# Side-chain preferences of a nanobody against an ArsR family transcriptional regulator

The target, a bacterial ArsR family transcriptional regulator, has the sequence: MNQAHAAEVFRALSVPNRMHILMLLKAKGPLPVKTIAETLELTSPAVSQHLKVLRQAGLVQAERQGYFVPYAVDDHALSDCCGMLVHMCAHPGHHGKTSECACKTEAERLFHRRERLLSELHRIETELEAFREQGE

The starting nanobody (VHH) has the sequence: QVQLVESGGGLVQAGGSLRLSCAASGITSSIYDMGWYRQAPGKERELVAGIYVFVGITYYADSVKGRFTISRDNAKNTVYLQMNSLKPEDTAVYYCAAKSYSGGFSQYWGQGTQVTVSS

Structure prediction before any mutation:
Amino acid sequence: MNQAHAAEVFRALSVPNRMHILMLLKAKGPLPVKTIAETLELTSPAVSQHLKVLRQAGLVQAERQGYFVPYAVDDHALSDCCGMLVHMCAHPGHHGKTSECACKTEAERLFHRRERLLSELHRIETELEAFREQGE
Amino acid sequence: QVQLVESGGGLVQAGGSLRLSCAASGITSSIYDMGWYRQAPGKERELVAGIYVFVGITYYADSVKGRFTISRDNAKNTVYLQMNSLKPEDTAVYYCAAKSYSGGFSQYWGQGTQVTVSS
């Protein structure tokens, strides 16, 4: 994620009602404008404007499903934004301690990545072994 | 993927009632909305009623408001449509639908159940 895109995401998140919309969608799944508006006690035009900003920033997706257009959080985009903040907190140019950012050390990241890859490899090998047994 | 099985359709006289059921099975954890649509001969499929699973908010087409009630049994992934004060214009094939989101939007349909309201 480049810095210009990150700035757009942070600008989109700078308004409390947009944060509330994202939190609702994260917790309750995809919802159309009317349902979001009723739940958060906002007008439908206000919610629609907020969703437009969030969609332009890539934080929500929408797809027409017949009569309704539900909006959902893009979890990948949120994860990328979070990763950017963690990277900024861990930048080596800082003098003091990390300010309770809870950033993982590189070694911890590598250990976790290794564990995930080993789990995926095991799953793939199990699936391949199952194919061999079926083919016999 | 999600499978939907409808039941409860049939023939009924005007003013009567029917209760439709739709049971969802398969990978149901990403279902966020379930509902009913109907299609009369020569017409487009139209919304009848729906429920947003996690918020519990129901919504209805204007033509059925006050006569039809949608409800859900959370434990069984089953939705019900109670249809009261039925009219001949309610005659249609009724389809259960489920909407799912898991990195992308998907919509699943049942096979449909015929509801016929005689005058």
């Amino acid at each position: 994620m480049n810095q210009a895109h990150a700035a757009e995401v942070f600008r989109a998140l700078s308004v409390p009602n947009r944060m509330h919309i994202l939190m609702l969608l994260k917790a309750k799944g995809p919802l159309p404008v009317k349902t979001i508006a009723e739940t958060l006690e906002l007008t439908s035009p206000a919610v629609s404007q907020h969703l437009k900003v969030l969609r332009q920033a890539g934080l929500v997706q929408a797809e027409r499903q017949g009569y309704f257009v539900p909006y959902a959080v893009d979890d990948h985009a949120l994860s990328d934004c979070c990763g950017m903040l963690v990277h900024m907190c861990a930048h080596p140019g800082h003098h003091g301690k990390t300010s309770e950012c809870a950033c993982k050390t590189e070694a911890e990241r590598l250990f976790h990545r290794r564990e995930r890859l080993l789990s995926e490899l095991h799953r793939i090998e199990t699936e391949l072994e199952a194919f061999r047994e079926q083919g016999e | 993927q999600v499978q939907l099985v409808e039941s409860g359709g049939g023939l009924v006289q005007a003013g009567g009632s029917l209760r439709l059921s739709c049971a969802a099975s398969g990978i149901t954890s990403s279902i966020y909305d379930m509902g009913w649509y109907r299609q009369a001969p020569g017409k487009e499929r139209e919304l009848v009623a729906g429920i947003y699973v996690f918020v519990g908010i129901t919504y209805y087409a204007d033509s059925v408001k006050g006569r039809f009630t949608i409800s859900r049994d959370n434990a069984k992934n089953t939705v019900y449509l109670q249809m009261n004060s039925l009219k001949p214009e309610d005659t249609a094939v009724y389809y259960c639908a489920a909407k799912s989101y898991s990195g992308g939007f998907s919509q699943y349909w049942g096979q449909g159940t015929q509801v016929t309201v005689s005058s």

The site combines target loop residues P30, L31 and P32, neighbouring helical positions including K28, and a stretch of strand and loop from Q61 to D74. The binder meets it with all three complementarity-determining regions (CDRs) and part of its framework. Numbering is sequential along each chain and follows no antibody scheme.

All structures and binding outcomes here are computed predictions, and none comes from an assay. Each round mutates the parent, the best design so far, and mutations are carried forward only where stated.

## 1. Y32M

As a variant of the parent, Y32M is predicted to be a weaker binder. In CDR1, Y32 rests against target P30 and P70, whereas the methionine variant cannot be placed reliably. Aromatic rings stack well on prolines, and a flexible chain may be a poor substitute.

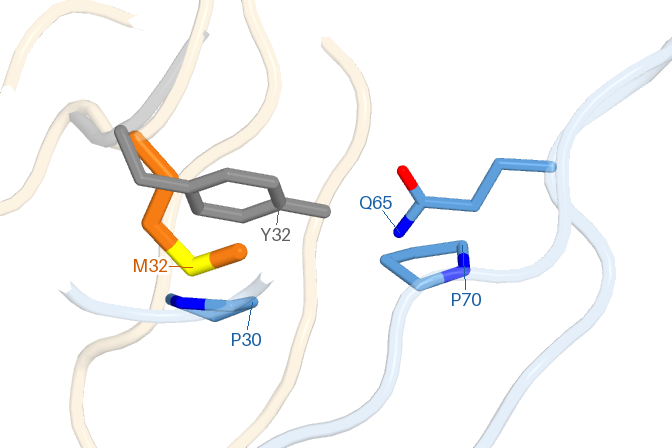
Y32M beside target P30, Q65 and P70, with the old side chain gray, the new one orange and target residues blue. In every panel, a dashed line is a polar contact in that particular model; the description keeps to bonds found in a majority of the models.

## 2. Y52K

After Y52K, the binder is expected to hold the target more loosely than the parent does. Y52, in CDR2, lies against target L31 and P32, and with lysine the binding mode is uncertain. A charge probably suits this nonpolar patch poorly.

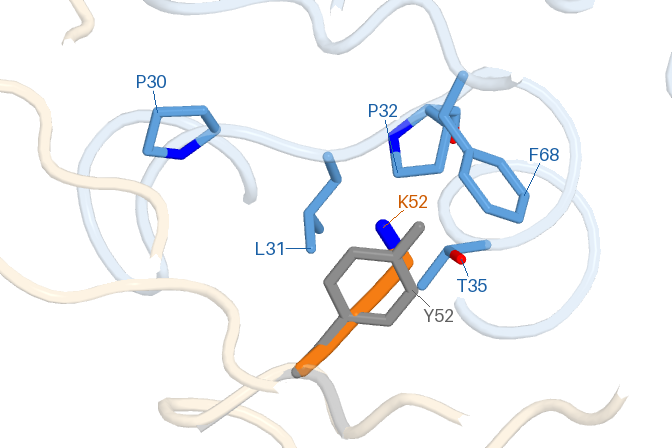
Y52K beside target L31, P32, T35 and F68.

## 3. Y52V

With Y52V, predicted binding appears diminished. No dependable model shows whether valine keeps the tyrosine's contacts with target L31 and P32. Valine is nonpolar but short, suggesting that position 52 also needs reach or a flat ring.

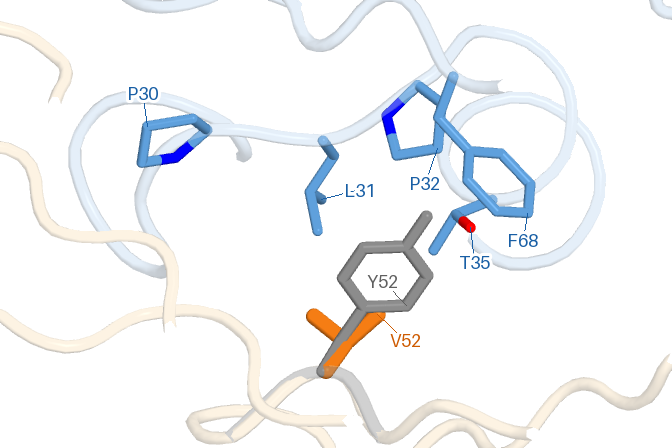
Y52V beside target L31, P32, T35 and F68.

## 4. F54Q

The F54Q variant is predicted to be a far stronger binder and becomes the parent. This CDR2 position touches target K28 both before and after, so its contacts do not explain the gain. A polar amide may be more comfortable than a phenyl ring beside a charged lysine.

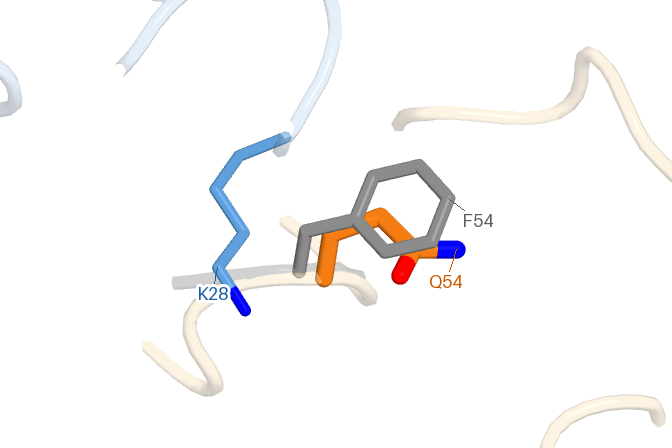
F54Q beside target K28.

## 5. Y32R+F105R

After Y32R+F105R, the modelled hold on the target is far looser. In the parent, Y32 touches target P30, while F105 of CDR3 nestles among target P30, E63, Q65, P70 and A72. The variant has no reliable placement. Losing either ring could be costly, and this round cannot separate the two.

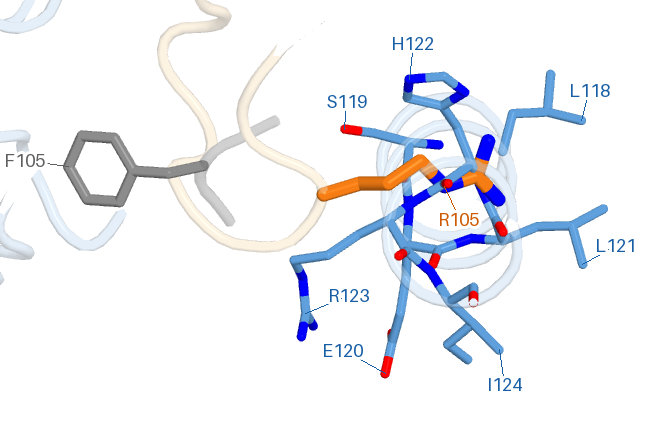
F105R overlaid on the parent's pose, with target residues L118 to I124 drawn.

## 6. Y32R

With Y32R alone, computed binding appears greatly diminished. The ring that lay on target P30 is gone, and no convincing complex emerges. This mutation is therefore enough for a large predicted loss, leaving the separate effect of F105R unknown.

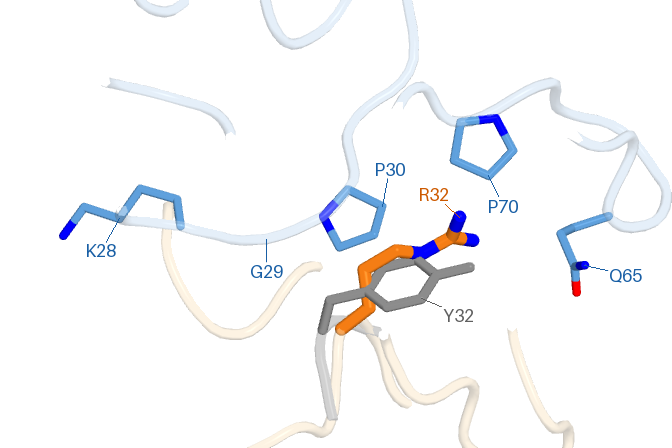
Y32R beside target K28, P30, Q65 and P70.

## 7. Q54G+V55F

The Q54G+V55F variant is predicted to be a far weaker binder. In CDR2, G54 makes a backbone hydrogen bond to target K28 in place of the glutamine's packing. F55 keeps the valine's contacts with target K28 and L31 and adds L24 and T39. Elsewhere, binder F105 reaches target Q61, while binder I57 leaves target T35.

The added contacts do not account for the loss. Glycine may loosen the loop, or phenylalanine may crowd it, but neither is tested alone.

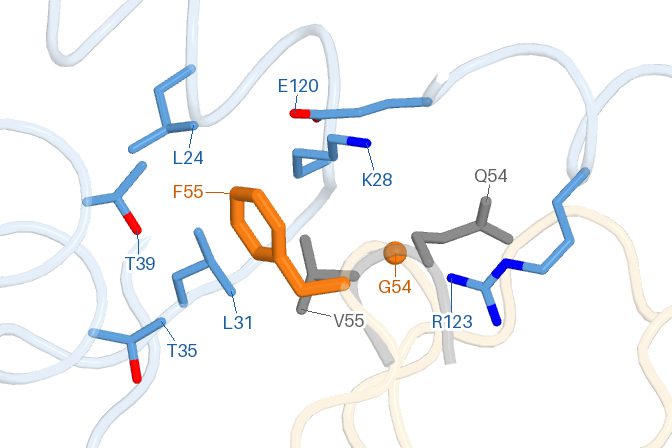
Q54G+V55F with target L24, K28, L31, T35 and T39.

## 8. Y52K

After Y52K, now on the F54Q background, the binder is expected to hold on far more loosely. The tyrosine's packing on target L31 and P32 again gives way to an uncertain arrangement. Lysine thus seems unsuitable here with either residue at position 54.

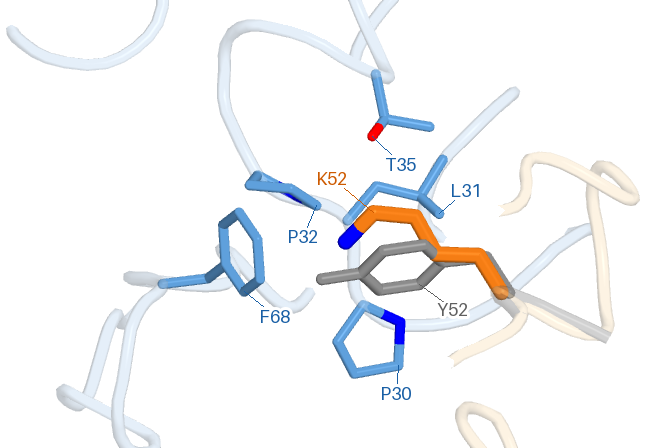
Y52K overlaid on the parent's pose near target L31, P32 and F68.

## 9. Y52F

In the presence of Y52F, predicted binding appears enhanced, and the mutation is carried forward. F52 retains target L31 and P32 and also meets T35 and F68. Binder D33 and K99 now touch target F68 too, and framework Y37 reaches target Y67. Removing the hydroxyl plausibly lets the ring settle into a largely nonpolar patch, while preserving the flat surface that lysine and valine lack.

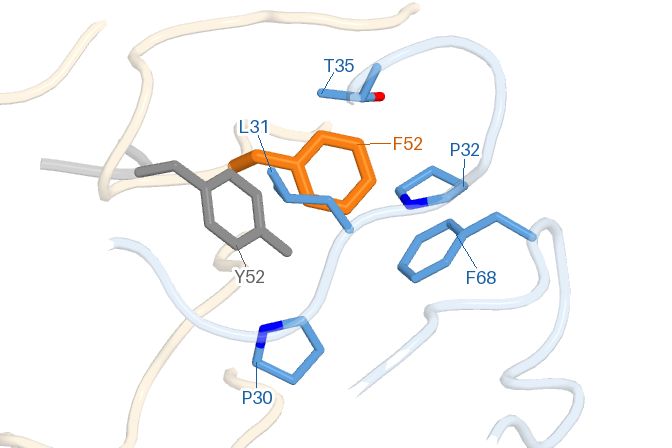
Y52F beside target L31, P32, T35 and F68.

## 10. Y32D

Relative to the new parent, Y32D is predicted to be a far weaker binder. Y32 now contacts target P30, F68 and P70, whereas the aspartate variant cannot be positioned with confidence. A short, charged side chain probably covers these rings poorly and is costly to remove from water.

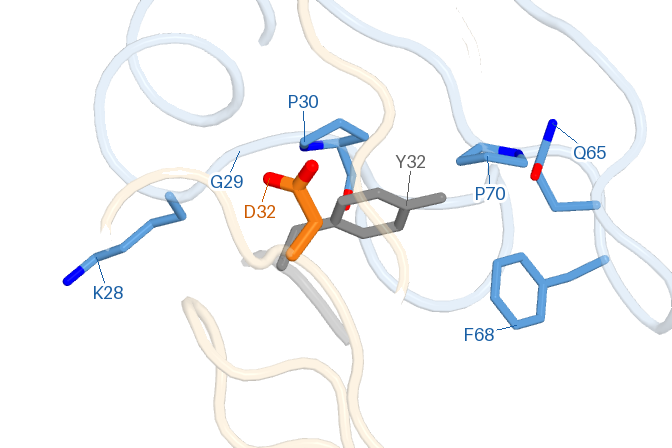
Y32D beside target P30, F68 and P70.

## 11. D33N+K99Y

After D33N+K99Y, the binder is expected to hold the target more tightly, and both mutations enter the parent. Their partners are unchanged: N33 in CDR1 touches target F68, and Y99 in CDR3 touches target Q65 and F68. Framework R45 gains a backbone hydrogen bond to target Y67, binder F105 adds target A62, and binder Y59 loses target F68.

Both mutations remove a charge next to the target's F68 ring, which may explain the gain, although neither can be credited separately.

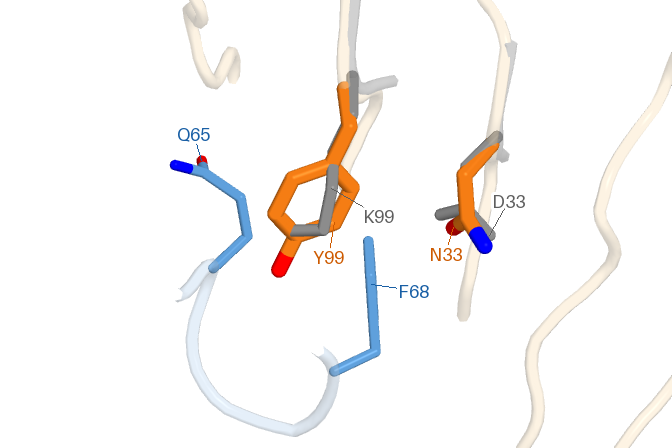
D33N+K99Y beside target Q65 and F68.

## 12. N33V+F52L

With N33V+F52L, computed binding appears greatly diminished. Both parent residues touch target F68, and F52 also covers target L31, P32 and T35. The variant yields no trustworthy complex. Leucine may fit less well than a flat ring, or branched valine may disturb CDR1.

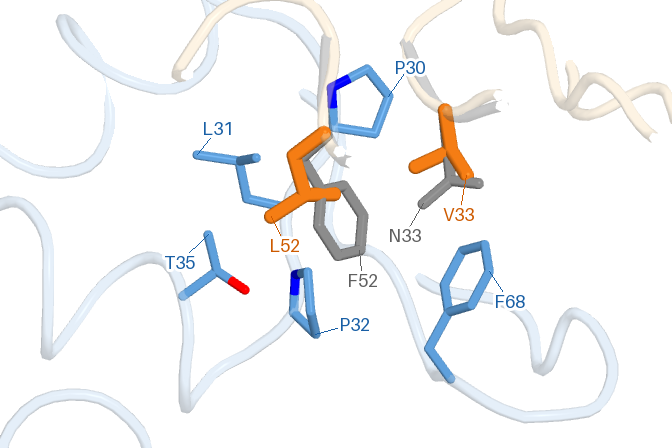
N33V+F52L beside target L31, P32, T35 and F68.

## 13. Y99G

The Y99G variant is predicted to be a far weaker binder. Glycine removes the side chain that lies against target Q65 and F68, and the binding mode becomes uncertain. Lost packing and a more flexible CDR3 are both plausible causes. The comparison favors tyrosine over glycine but does not establish its advantage over lysine.

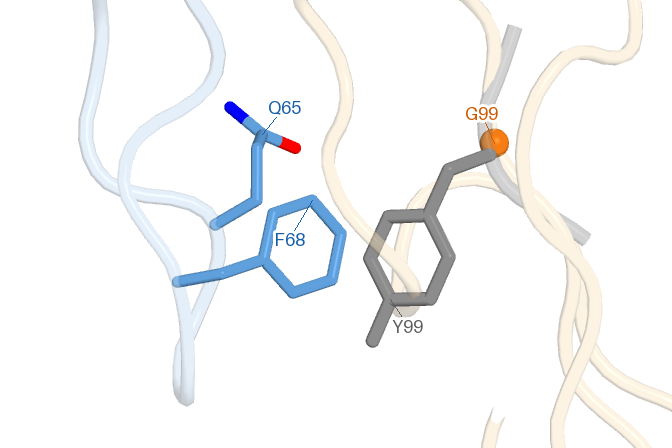
Y99G beside target Q65 and F68.

## 14. Y32R+F105Y

After Y32R+F105Y, the modelled hold is far looser than the parent's. The parent's rings share target P30 and P70, and the variant has no dependable placement. Because Y32R alone is already damaging in an earlier parent, this says little about F105Y.

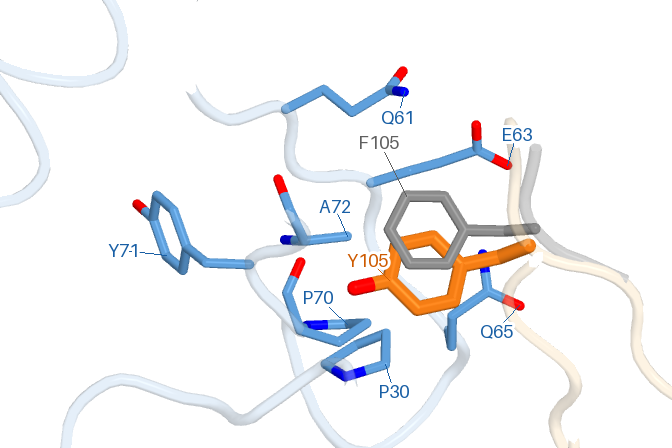
F105Y beside target P30, E63, Q65, P70 and A72.

## 15. F105I

In the presence of F105I, predicted binding appears sharply diminished. F105 spans target P30, A62, E63, Q65, P70 and A72, of which isoleucine keeps only E63. Binder Y32 also loses target F68 and P70, and binder N33 loses target F68. The broad ring seems both to fill its own site and to help seat CDR1, a role that hydrophobicity alone does not fulfil.

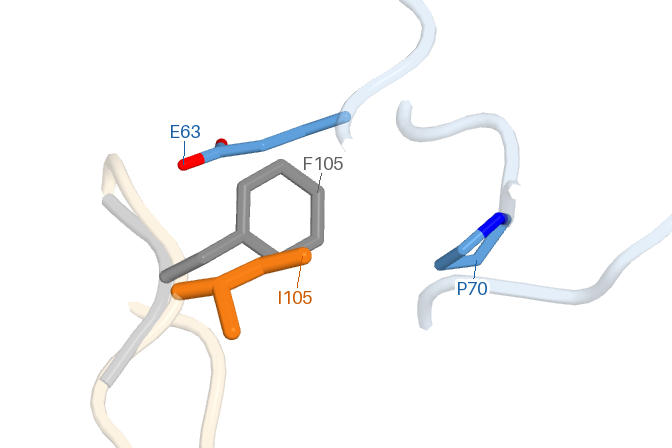
F105I beside target E63 and P70.

## 16. F52E+F105Y

The F52E+F105Y variant is predicted to be a far weaker binder. In the parent, F52 covers the patch around target L31 and F105 the one around target P70, but the variant's contacts cannot be assigned. A charge at position 52 is a plausible cause, given the lysine results, though the new hydroxyl at 105 may contribute.

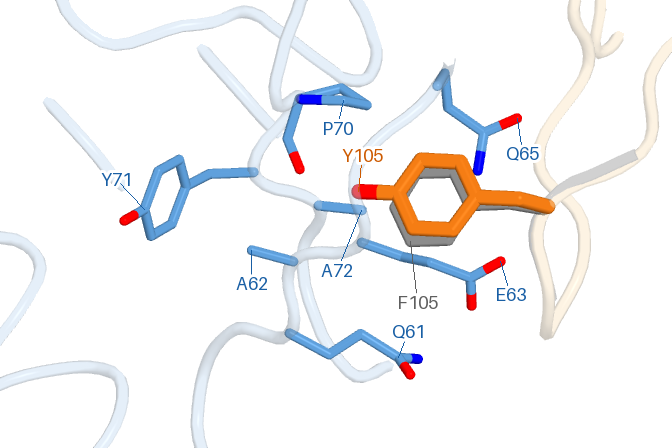
F105Y beside target Q61, A62, E63, P70 and A72.

## 17. Y32L

With Y32L, computed binding appears greatly diminished. Leucine keeps target P30 and adds G29, but loses F68 and P70. Binder N33 and Y99 also leave target F68, although Y59 regains it, and binder Y101 loses its hydrogen bond to target Q61. Together with the methionine, arginine and aspartate results, this suggests that the tyrosine's shape matters for bridging the target's loops.

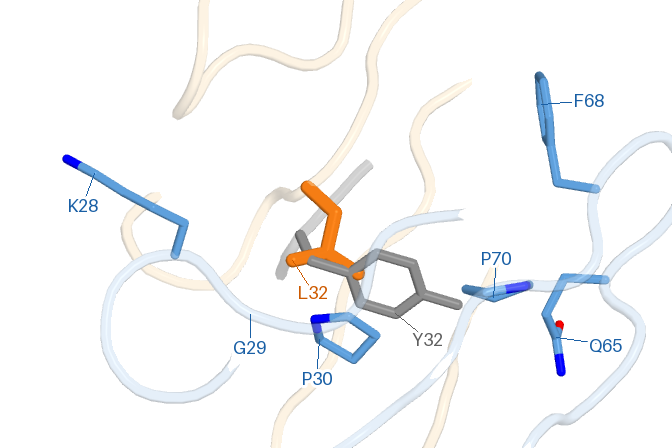
Y32L beside target G29, P30, F68 and P70.

## 18. I57R

After I57R, the binder is expected to hold on far more loosely. I57, in CDR2, rests on target helix residues T35 and E38. Arginine instead forms a salt bridge with target E63, with the binder in a different orientation. That ion pair apparently fails to compensate for disturbing the parent's fit.

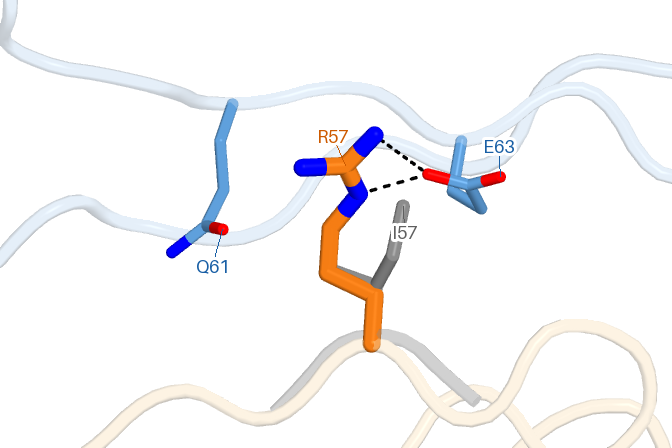
I57R beside target Q61 and E63 in the variant's pose.

## What the target wants from a binder

The best design is the parent from round 11, D33N+Y52F+F54Q+K99Y, which is predicted to bind far more strongly than the starting nanobody through a confidently modelled interface.

Its sequence is: QVQLVESGGGLVQAGGSLRLSCAASGITSSIYNMGWYRQAPGKERELVAGIFVQVGITYYADSVKGRFTISRDNAKNTVYLQMNSLKPEDTAVYYCAAYSYSGGFSQYWGQGTQVTVSS

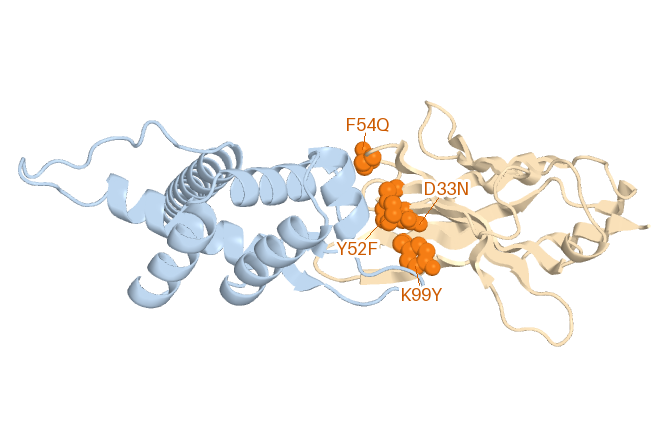
The final complex, with the target pale blue, the binder pale orange and side chains that differ from the start as orange spheres.

The predictions favor aromatic side chains against the target's proline-bearing loops. Binder Y32 bridges target P30, F68 and P70, binder F52 covers target L31, P32, T35 and F68, and binder F105 fills the surface around target P30, P70 and A72. Beside target F68 they favor the neutral pair N33 and Y99, and beside target K28 they prefer glutamine to phenylalanine at 54. Binder V55 and I57 are best retained. Hydrogen bonds link binder Y101 to target Q61 and V73, binder Q107 to target Q65, and framework R45 and L47 to target Y67, but these positions remain untested.

The predictions argue against charge at binder positions 32 and 52, aliphatic replacements for the rings at 32, 52 and 105, glycine at 99, arginine at 57, and the Q54G+V55F combination. Overall, they favor preserving the fit of the aromatic cluster over adding contacts at its edge.